# Nanobody replacements against an AsnC/Lrp ligand binding domain

Target, a transcription regulator AsnC/Lrp ligand binding domain-containing protein: MILGHRLRLDPAKLGRGLQALLSVQVRPHRRELVGPFVERIRALPESLTVFHLTGPDDYLVHVAVADMTDLQRLVLDEFTSRREVARVETRLIFQQWDCGPMLPPSPTAQTG

Starting nanobody (VHH): EVQLVESGGGLVQAGGSLRLSCVASGITVEDNSLAWYRQPPGNERDWVATINWKGPFYADSVKGRFTVSRDNAKNTLYLQMNSLEPEDTATYYCWDHGNRIWGQGTLVTVSS

Predicted complex (target, then binder):
């Protein structure tokens, strides 16, 4: 069953061949700003996936941009400049491998 | 040249409705990430809503009351604002993420 399906697009075909993971720590005493922050980050065209993590960092954001200038601007404008953000660590992605499709927990669920 | 021109602001009673428009030129609203921001008097600009290929997105403070939409034939972005509260008083700006261009803004005043 497919609900709310979205097309998966190749970032390089959209002129966004540079990818990065942004590790984000939110200031603990700014809890009321976390919801609005996450919703805004999800809305960014550069955002591919947002993970809520355990550990010292709160979020990991997978982004795609055109080049280093765009990456630096994105990080500054949408992350480090925000009052709810304590720290951002940027890690460039040099290569990514797809490990195949996710299958249902029960192999007999898809008959056909 | 990319230009964004907002209109539709004004004075409205609490509980009322207002629809803002942002007419774009130099880009197509269908193909771009466009957002509404607002700047309350004496405060910084806050994100309100975004529309792009990933869908519409809303700040928690406006969810259920505001609807962002676009009319591709008129190359226009809309913000339908219902159940307005005095806290919604602000200058509302249209933002084009791709070109980093702001409109001039349209003032909305909600009286109690």
């Amino acid at each position: 069953m497919i609900l709310g399906h979205r097309l998966r697009l190749d970032p390089a075909k959209l002129g966004r061949g540079l990818q990065a993971l942004l590790s984000v720590q939110v200031r603990p005493h700014r809890r009321e700003l976390v919801g609005p922050f996450v919703e805004r980050i999800r809305a960014l065209p550069e955002s591919l996936t947002v993970f809520h993590l355990t550990g010292p960092d709160d979020y990991l954001v997978h982004v795609a941009v055109a080049d280093m200038t765009d990456l630096q601007r994105l990080v500054l404008d949408e992350f480090t400049s925000r009052r709810e953000v304590a720290r951002v660590e940027t890690r460039l992605i040099f290569q990514q491998w797809d490990c195949g499709p996710m299958l249902p927990p029960s192999p007999t669920a898809q008959t056909g | 040249e990319v230009q964004l021109v907002e209109s539709g602001g004004g004075l409205v009673q609490a509980g009322g409705s207002l629809r803002l428009s942002c007419v774009a030129s130099g880009i197509t609203v269908e193909d771009n990430s466009l957002a509404w921001y607002r700047q309350p008097p004496g405060n910084e600009r806050d994100w309100v809503a975004t529309i792009n290929w990933k869908g519409p997105f809303y700040a928690d403070s406006v969810k259920g009351r505001f609807t962002v939409s676009r009319d591709n034939a008129k190359n226009t972005l809309y913000l339908q604002m219902n159940s307005l509260e005095p806290e919604d008083t602000a200058t509302y700006y249209c933002w084009d993420h791709g070109n980093r261009i702001w409109g001039q803004g349209t003032l909305v005043t909600v009286s109690s």

The site on the target takes in helical residues P36, E39, R40, R42, A43, R73, D77 and E78, and loop residues R16, L44, P45, E46, S47, R82 and R83. Numbering is sequential along each chain rather than by an antibody scheme, and residues belong to the nanobody unless identified as the target's.

Every structure and outcome here comes from computational prediction, not measurement. Each round alters the working design, the best so far, and is compared with it.

## Round 1

K54 in CDR2 hydrogen bonds to the target backbone at R42, L44 and S47. What does reversing its charge with K54E do?

The variant ranks far lower, with no reliable binding pose. Lysine probably donates hydrogen bonds to backbone carbonyl oxygens, which a negative glutamate cannot do.

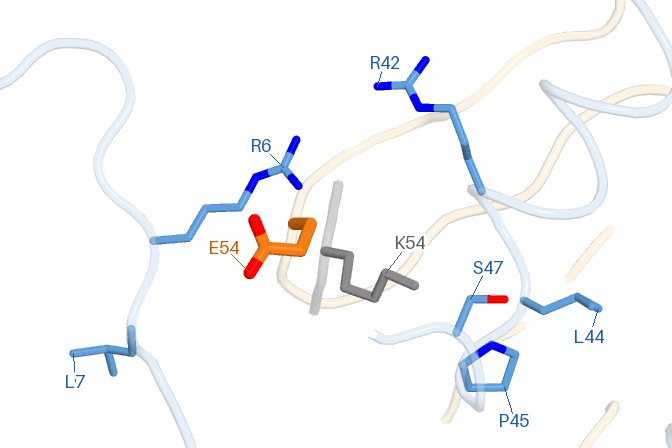
K54E overlaid on the earlier pose near target R42, L44 and S47, with the old side chain gray, the new one orange and target residues blue. Here and below, any dashes link polar atoms that lie close in one sampled model; the text counts only contacts that most of the models share.

## Round 2

R100 in CDR3 forms a salt bridge with target D77 and lies against the like-charged target R73. How does R100F fare?

It is predicted to weaken binding sharply, and the complex becomes uncertain. Phenylalanine removes any repulsion, but the lost salt bridge likely matters more.

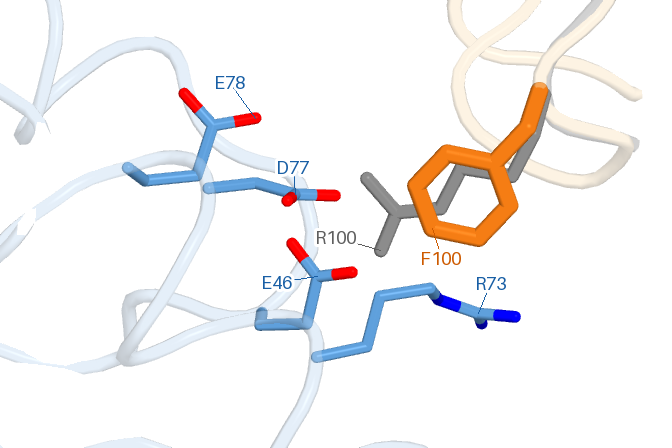
R100F overlaid on the earlier pose near target R73, D77 and E78.

## Round 3

S33 in CDR1 rests against target P45. What follows from S33K?

The design ranks much lower and has no dependable placement. A long, charged side chain may be hard to bury against a nonpolar proline.

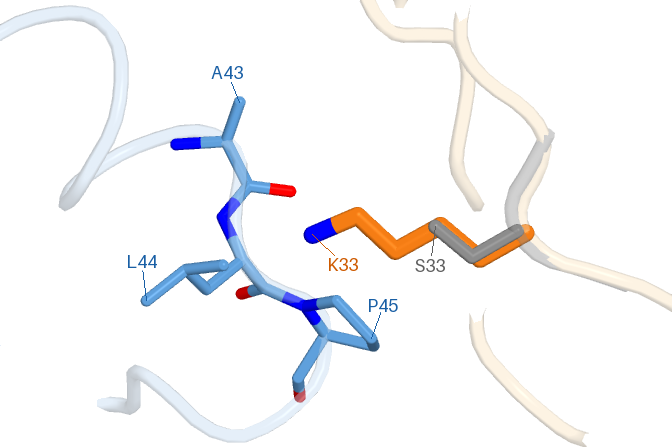
S33K overlaid on the earlier pose near target A43, L44 and P45.

## Round 4

In CDR2, N52 hydrogen bonds to the backbone of target A43, and F57 contacts target R42 and A43. In CDR3, H97 touches target P45 and hydrogen bonds to target E46, while R100 pairs with target D77. How do N52I, F57W, H97M and R100W perform together?

They rank far lower, leaving the pose unresolved. Trading polar partners for hydrophobic bulk is a plausible cause, though no single replacement can be blamed.

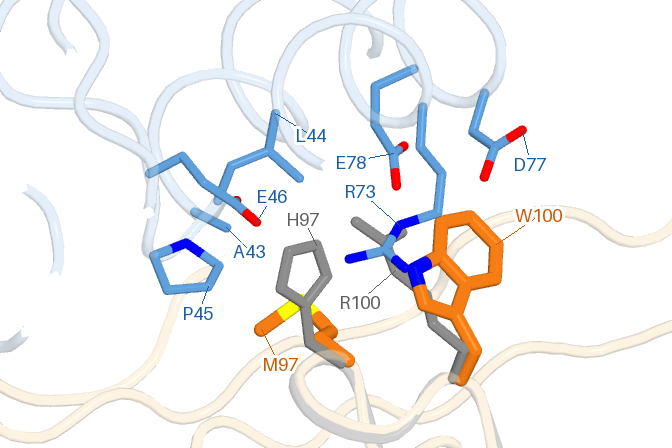
R100W and H97M overlaid on the earlier pose near target P45, E46, R73 and D77.

## Round 5

T50 in CDR2 sits against target A43. What happens when T50V swaps its hydroxyl for a methyl?

Predicted binding weakens greatly, and no convincing pose emerges. The contacts do not explain this, since valine is similar in shape and should suit an alanine neighbour.

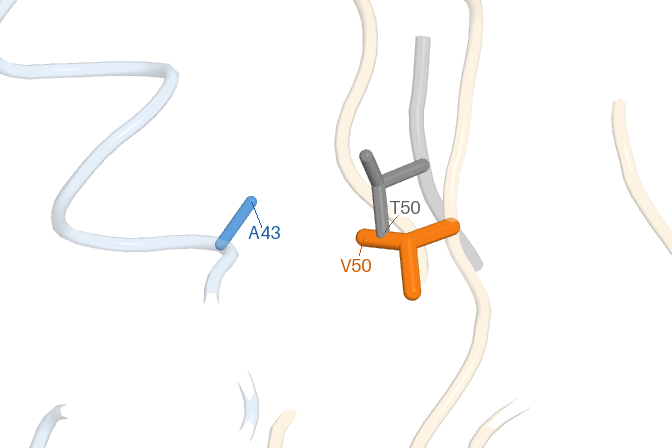
T50V beside target A43.

## Round 6

K54 hydrogen bonds to the backbone of target R42, L44 and S47. What is the effect of K54H?

This variant ranks far lower, without a trustworthy pose. Histidine can donate hydrogen bonds, but it is shorter and mostly neutral, so it probably cannot match lysine's reach and charge.

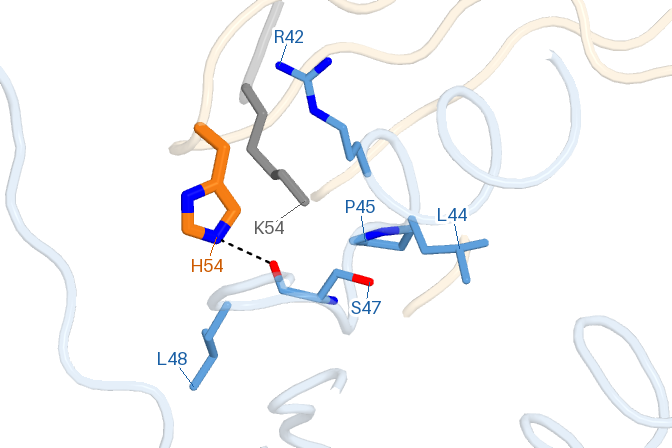
K54H near target R42, L44 and S47.

## Round 7

S33 contacts target P45. How does S33H compare?

It ranks higher and becomes the working design. H33 touches both L44 and P45 of the target. Elsewhere, Y37 gains a hydrogen bond to target R82, D46 a salt bridge with target R83, and K54 a hydrogen bond to the target S47 side chain. The compact ring may suit this surface better than lysine, though the gain could also reflect a shift across the interface.

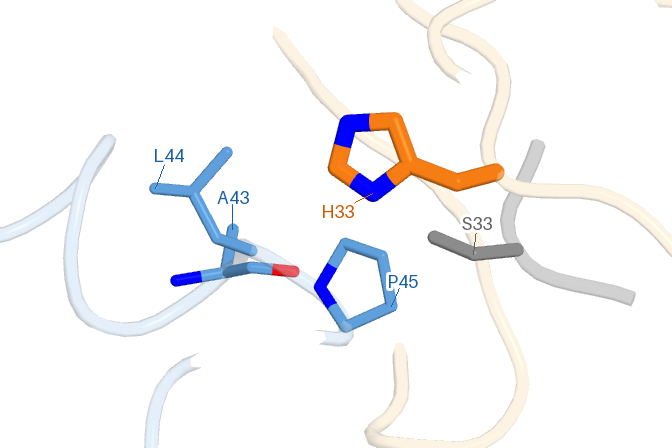
S33H near target A43, L44 and P45.

## Round 8

W53 in CDR2 lies against target P45. What does W53Y change?

Binding is predicted to weaken greatly, with no secure pose. Tyrosine can also stack on proline, so the contacts offer no clear explanation.

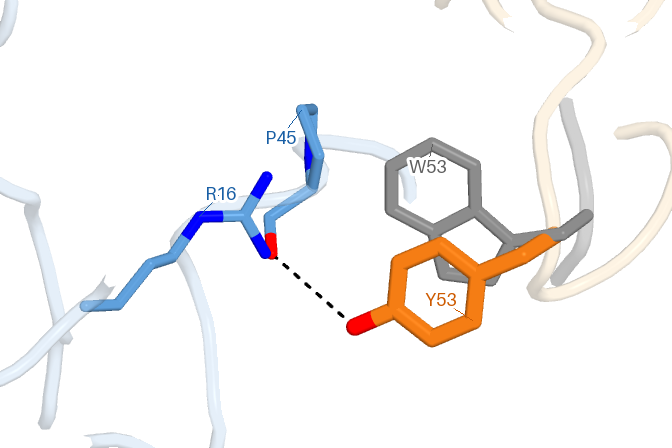
W53Y near target R16 and P45.

## Round 9

N32 in CDR1 and A59 in CDR2 make no lasting target contact, W53 touches target P45, and G98 in CDR3 grazes target R73. What comes of combining N32H, W53Y, A59L and G98D?

The combination ranks higher, and all four replacements enter the working design. L59 reaches target P36 and Y53 stays on target P45, while H32 and D98 have no steady partner. Y37 loses its bond to target R82, and D60 comes near the like-charged target E39.

Leucine against proline is a plausible hydrophobic gain, but it is not tested alone. W53Y ranks far lower by itself, so its effect evidently depends on the accompanying changes.

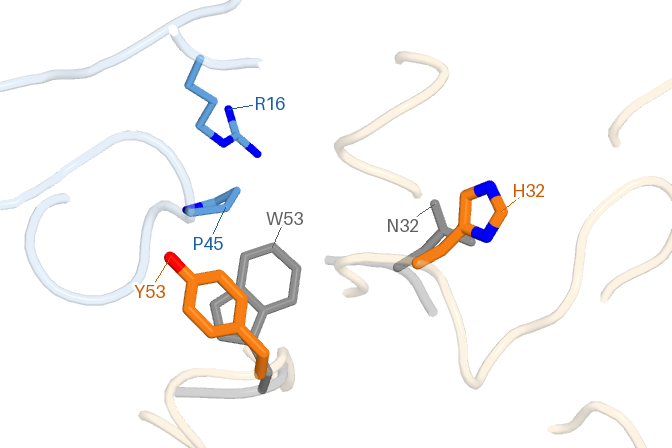
W53Y and N32H, with target R16 and P45.

## Round 10

H97 lies against target P45 and E46 and hydrogen bonds to the latter. How does H97L rank?

It ranks far lower, and the nanobody's placement is uncertain. Leucine cannot hydrogen bond to the glutamate, which is the likely cost.

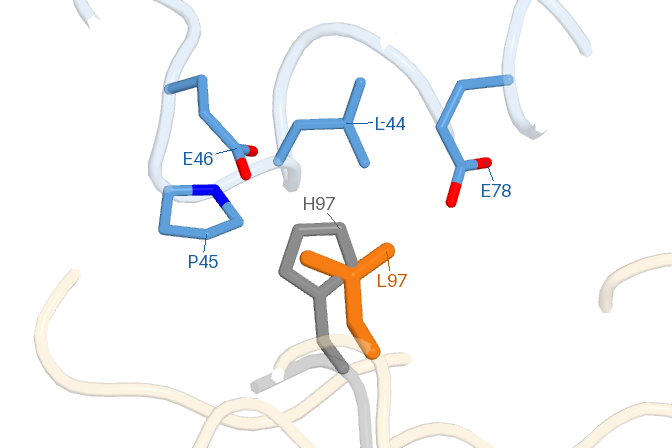
H97L near target P45, E46 and E78.

## Round 11

H97 presents a polar ring to target P45 and E46. What results from the nonpolar ring of H97F?

Predicted binding is much weaker. F97 settles against target L44 and P45, but the bond to target E46 is gone. Together with leucine, this suggests that hydrophobic contact cannot substitute for histidine's hydrogen bonding.

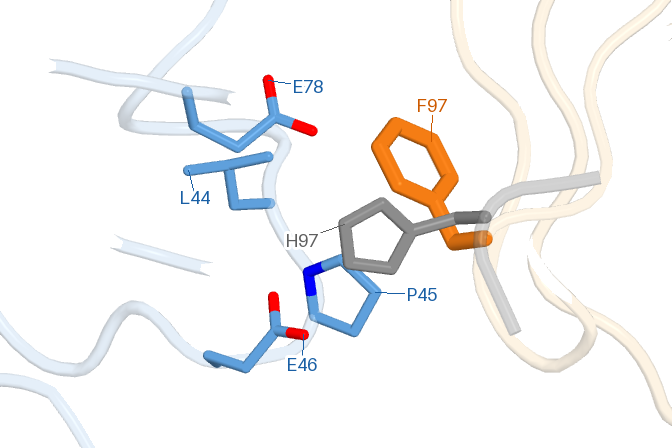
H97F near target L44, P45 and E46.

## Round 12

D31 in CDR1 has no steady target partner. H33 touches target P45, F57 target R42 and A43, and L59 target P36. What is the joint effect of D31T, H33S, F57Y and L59A?

The set ranks far lower. S33 and Y57 keep their predecessors' contacts, and T31 gains none. A59 no longer reaches target P36, and D46 loses its salt bridge with target R83. Those losses may explain the drop, though the replacements cannot be separated here.

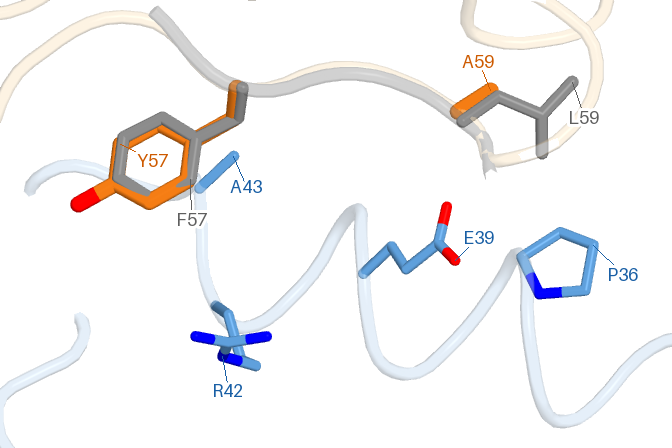
F57Y and L59A near target P36, R42 and A43.

## Round 13

Y53 rests on target P45. Where does Y53L leave the design?

The ranking is essentially unchanged, and the working design keeps tyrosine. L53 has no stable target contact, and K54 loses its bond to the target S47 side chain. Both contacts appear dispensable in this background.

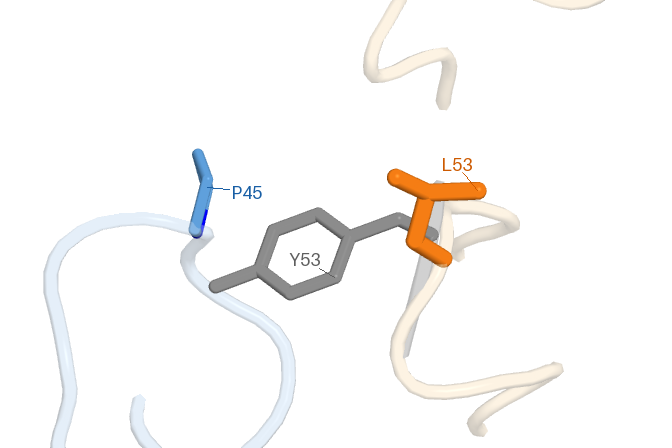
Y53L near target P45.

## Round 14

R100 now forms salt bridges with target D77 and E78. How does R100Y do?

It ranks far lower and yields no credible pose. Tyrosine offers a hydroxyl but, like phenylalanine, lacks the positive charge that these acids seem to favor.

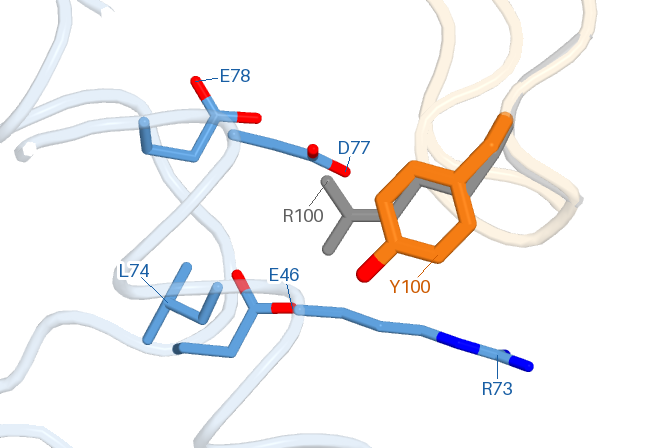
R100Y overlaid on the earlier pose near target R73, D77 and E78.

## Round 15

T50 still contacts target A43. What does T50V do in the current working design?

It is predicted to weaken binding, though less severely than in round 5. V50 keeps the contact and K54 now touches target P45, but D46 loses its salt bridge with target R83. Threonine's hydroxyl may help position the nanobody indirectly, although the contacts do not establish this.

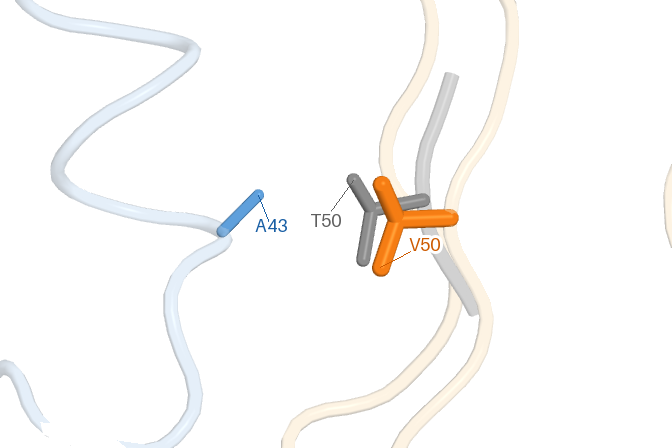
T50V next to target A43.

## Round 16

T50 touches target A43, Y53 target P45, and F57 target R42 and A43, while R100 pairs with target D77 and E78. How do T50F, Y53W, F57M and R100K fare as a group?

They rank lower. F50 spreads across target A43, L44 and P45. W53 hydrogen bonds to the backbone of target P45 and reaches target L48, and M57 keeps the old contacts. N52 and D60 also gain contact with target P45 and E39, respectively.

However, K100 lies against target R73 without either salt bridge, D46 parts from target R83, and K54 loses the target S47 side chain. The polar losses plausibly outweigh the added packing, but no one replacement is isolated.

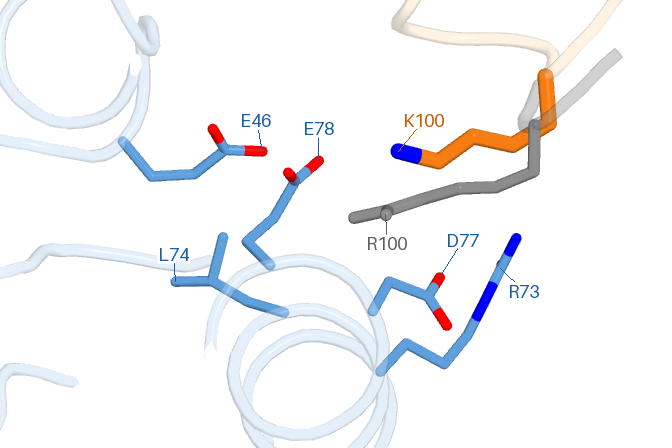
R100K near target R73, D77 and E78.

## Round 17

K54 bonds to the backbone of target R42, L44 and S47, and to that serine's side chain. What is the outcome of K54L?

The variant ranks far lower, with no well-defined pose. Leucine cannot make these bonds. With glutamate and histidine also ranking far lower, the position seems to need a long, positively charged donor.

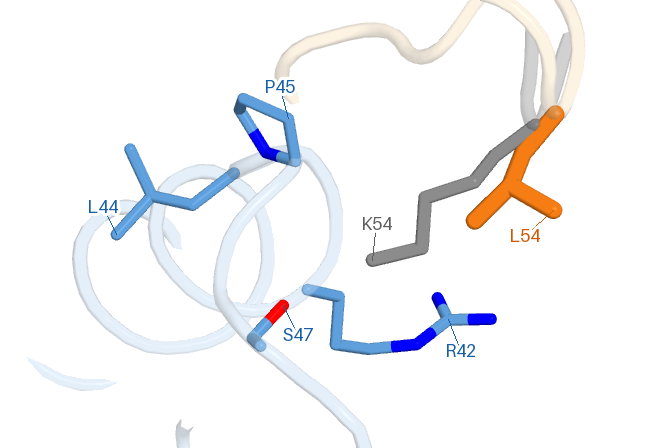
K54L overlaid on the earlier pose near target R42, L44 and S47.

## Round 18

H33 now touches only P45 on the target. What happens with H33S alone?

It is predicted to strengthen binding and joins the working design. S33 keeps the same contact, so the contacts do not explain the gain. Histidine's earlier advantage apparently depends on a background that round 9 changes. The result also suggests that H33S is not, by itself, behind the drop in round 12.

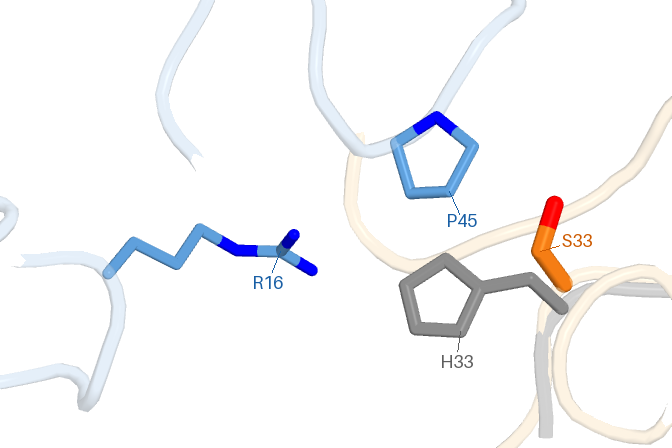
H33S with target R16 and P45.

## Round 19

Y58 in CDR2 only brushes target E39. What does removing its hydroxyl with Y58F do?

The design ranks about the same, so tyrosine stays. F58 makes equally faint contact, suggesting that the hydroxyl contributes little.

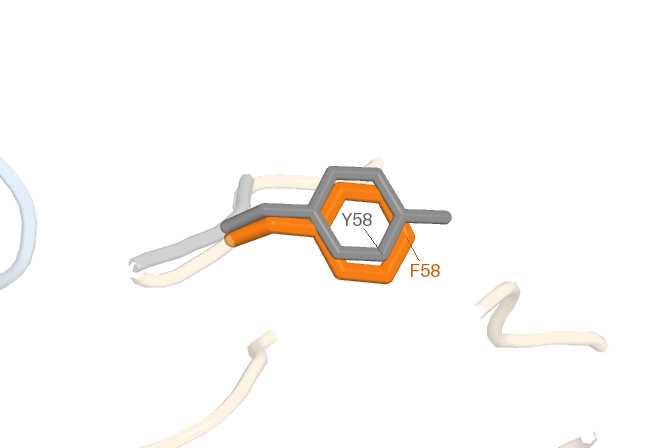
Y58F, with no target residue close enough to be drawn.

## The final design

The best design comes from round 18: EVQLVESGGGLVQAGGSLRLSCVASGITVEDHSLAWYRQPPGNERDWVATINYKGPFYLDSVKGRFTVSRDNAKNTLYLQMNSLEPEDTATYYCWDHDNRIWGQGTLVTVSS

It differs from the start by N32H, W53Y, A59L and G98D, with position 33 back at serine. It ranks far higher than the starting nanobody, and its predicted interface carries moderate confidence.

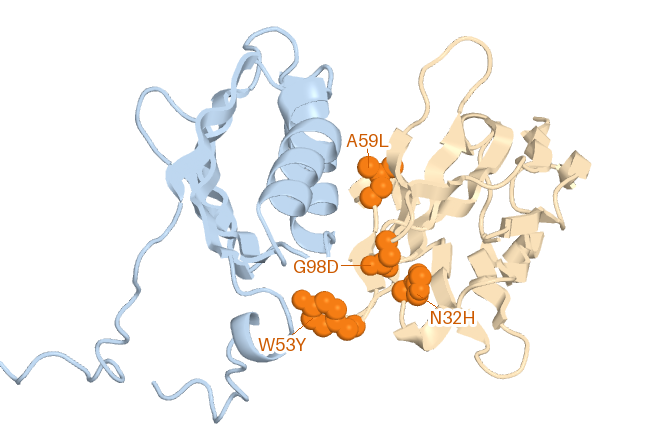
The final complex, with the target pale blue, the nanobody pale orange and side chains that differ from the start as orange spheres.

## What this target wants from a binder

The predictions favor three polar anchors. Lysine at 54 bonds to the target backbone at R42, L44 and S47. Histidine at 97 bonds to target E46 and, in the final model, E78. Arginine at 100 pairs with target D77, despite the nearby target R73. Every variant that replaces one of these ranks lower.

Around them, the favored design has threonine at 50 and phenylalanine at 57 against target A43, with N52 bonding to that residue's backbone. Leucine at 59 covers target P36, though its individual contribution is untested. Beside target P45, the preference depends on context: serine ends up ahead of histidine at 33, and tyrosine and leucine rank alike at 53. The framework adds W47 against target E39 and R40, and salt bridges from K63 to target E39 and from E44 and D46 to target R83.

The predictions argue against lysine at 33, valine at 50, and above all trading the polar anchors for hydrophobic side chains.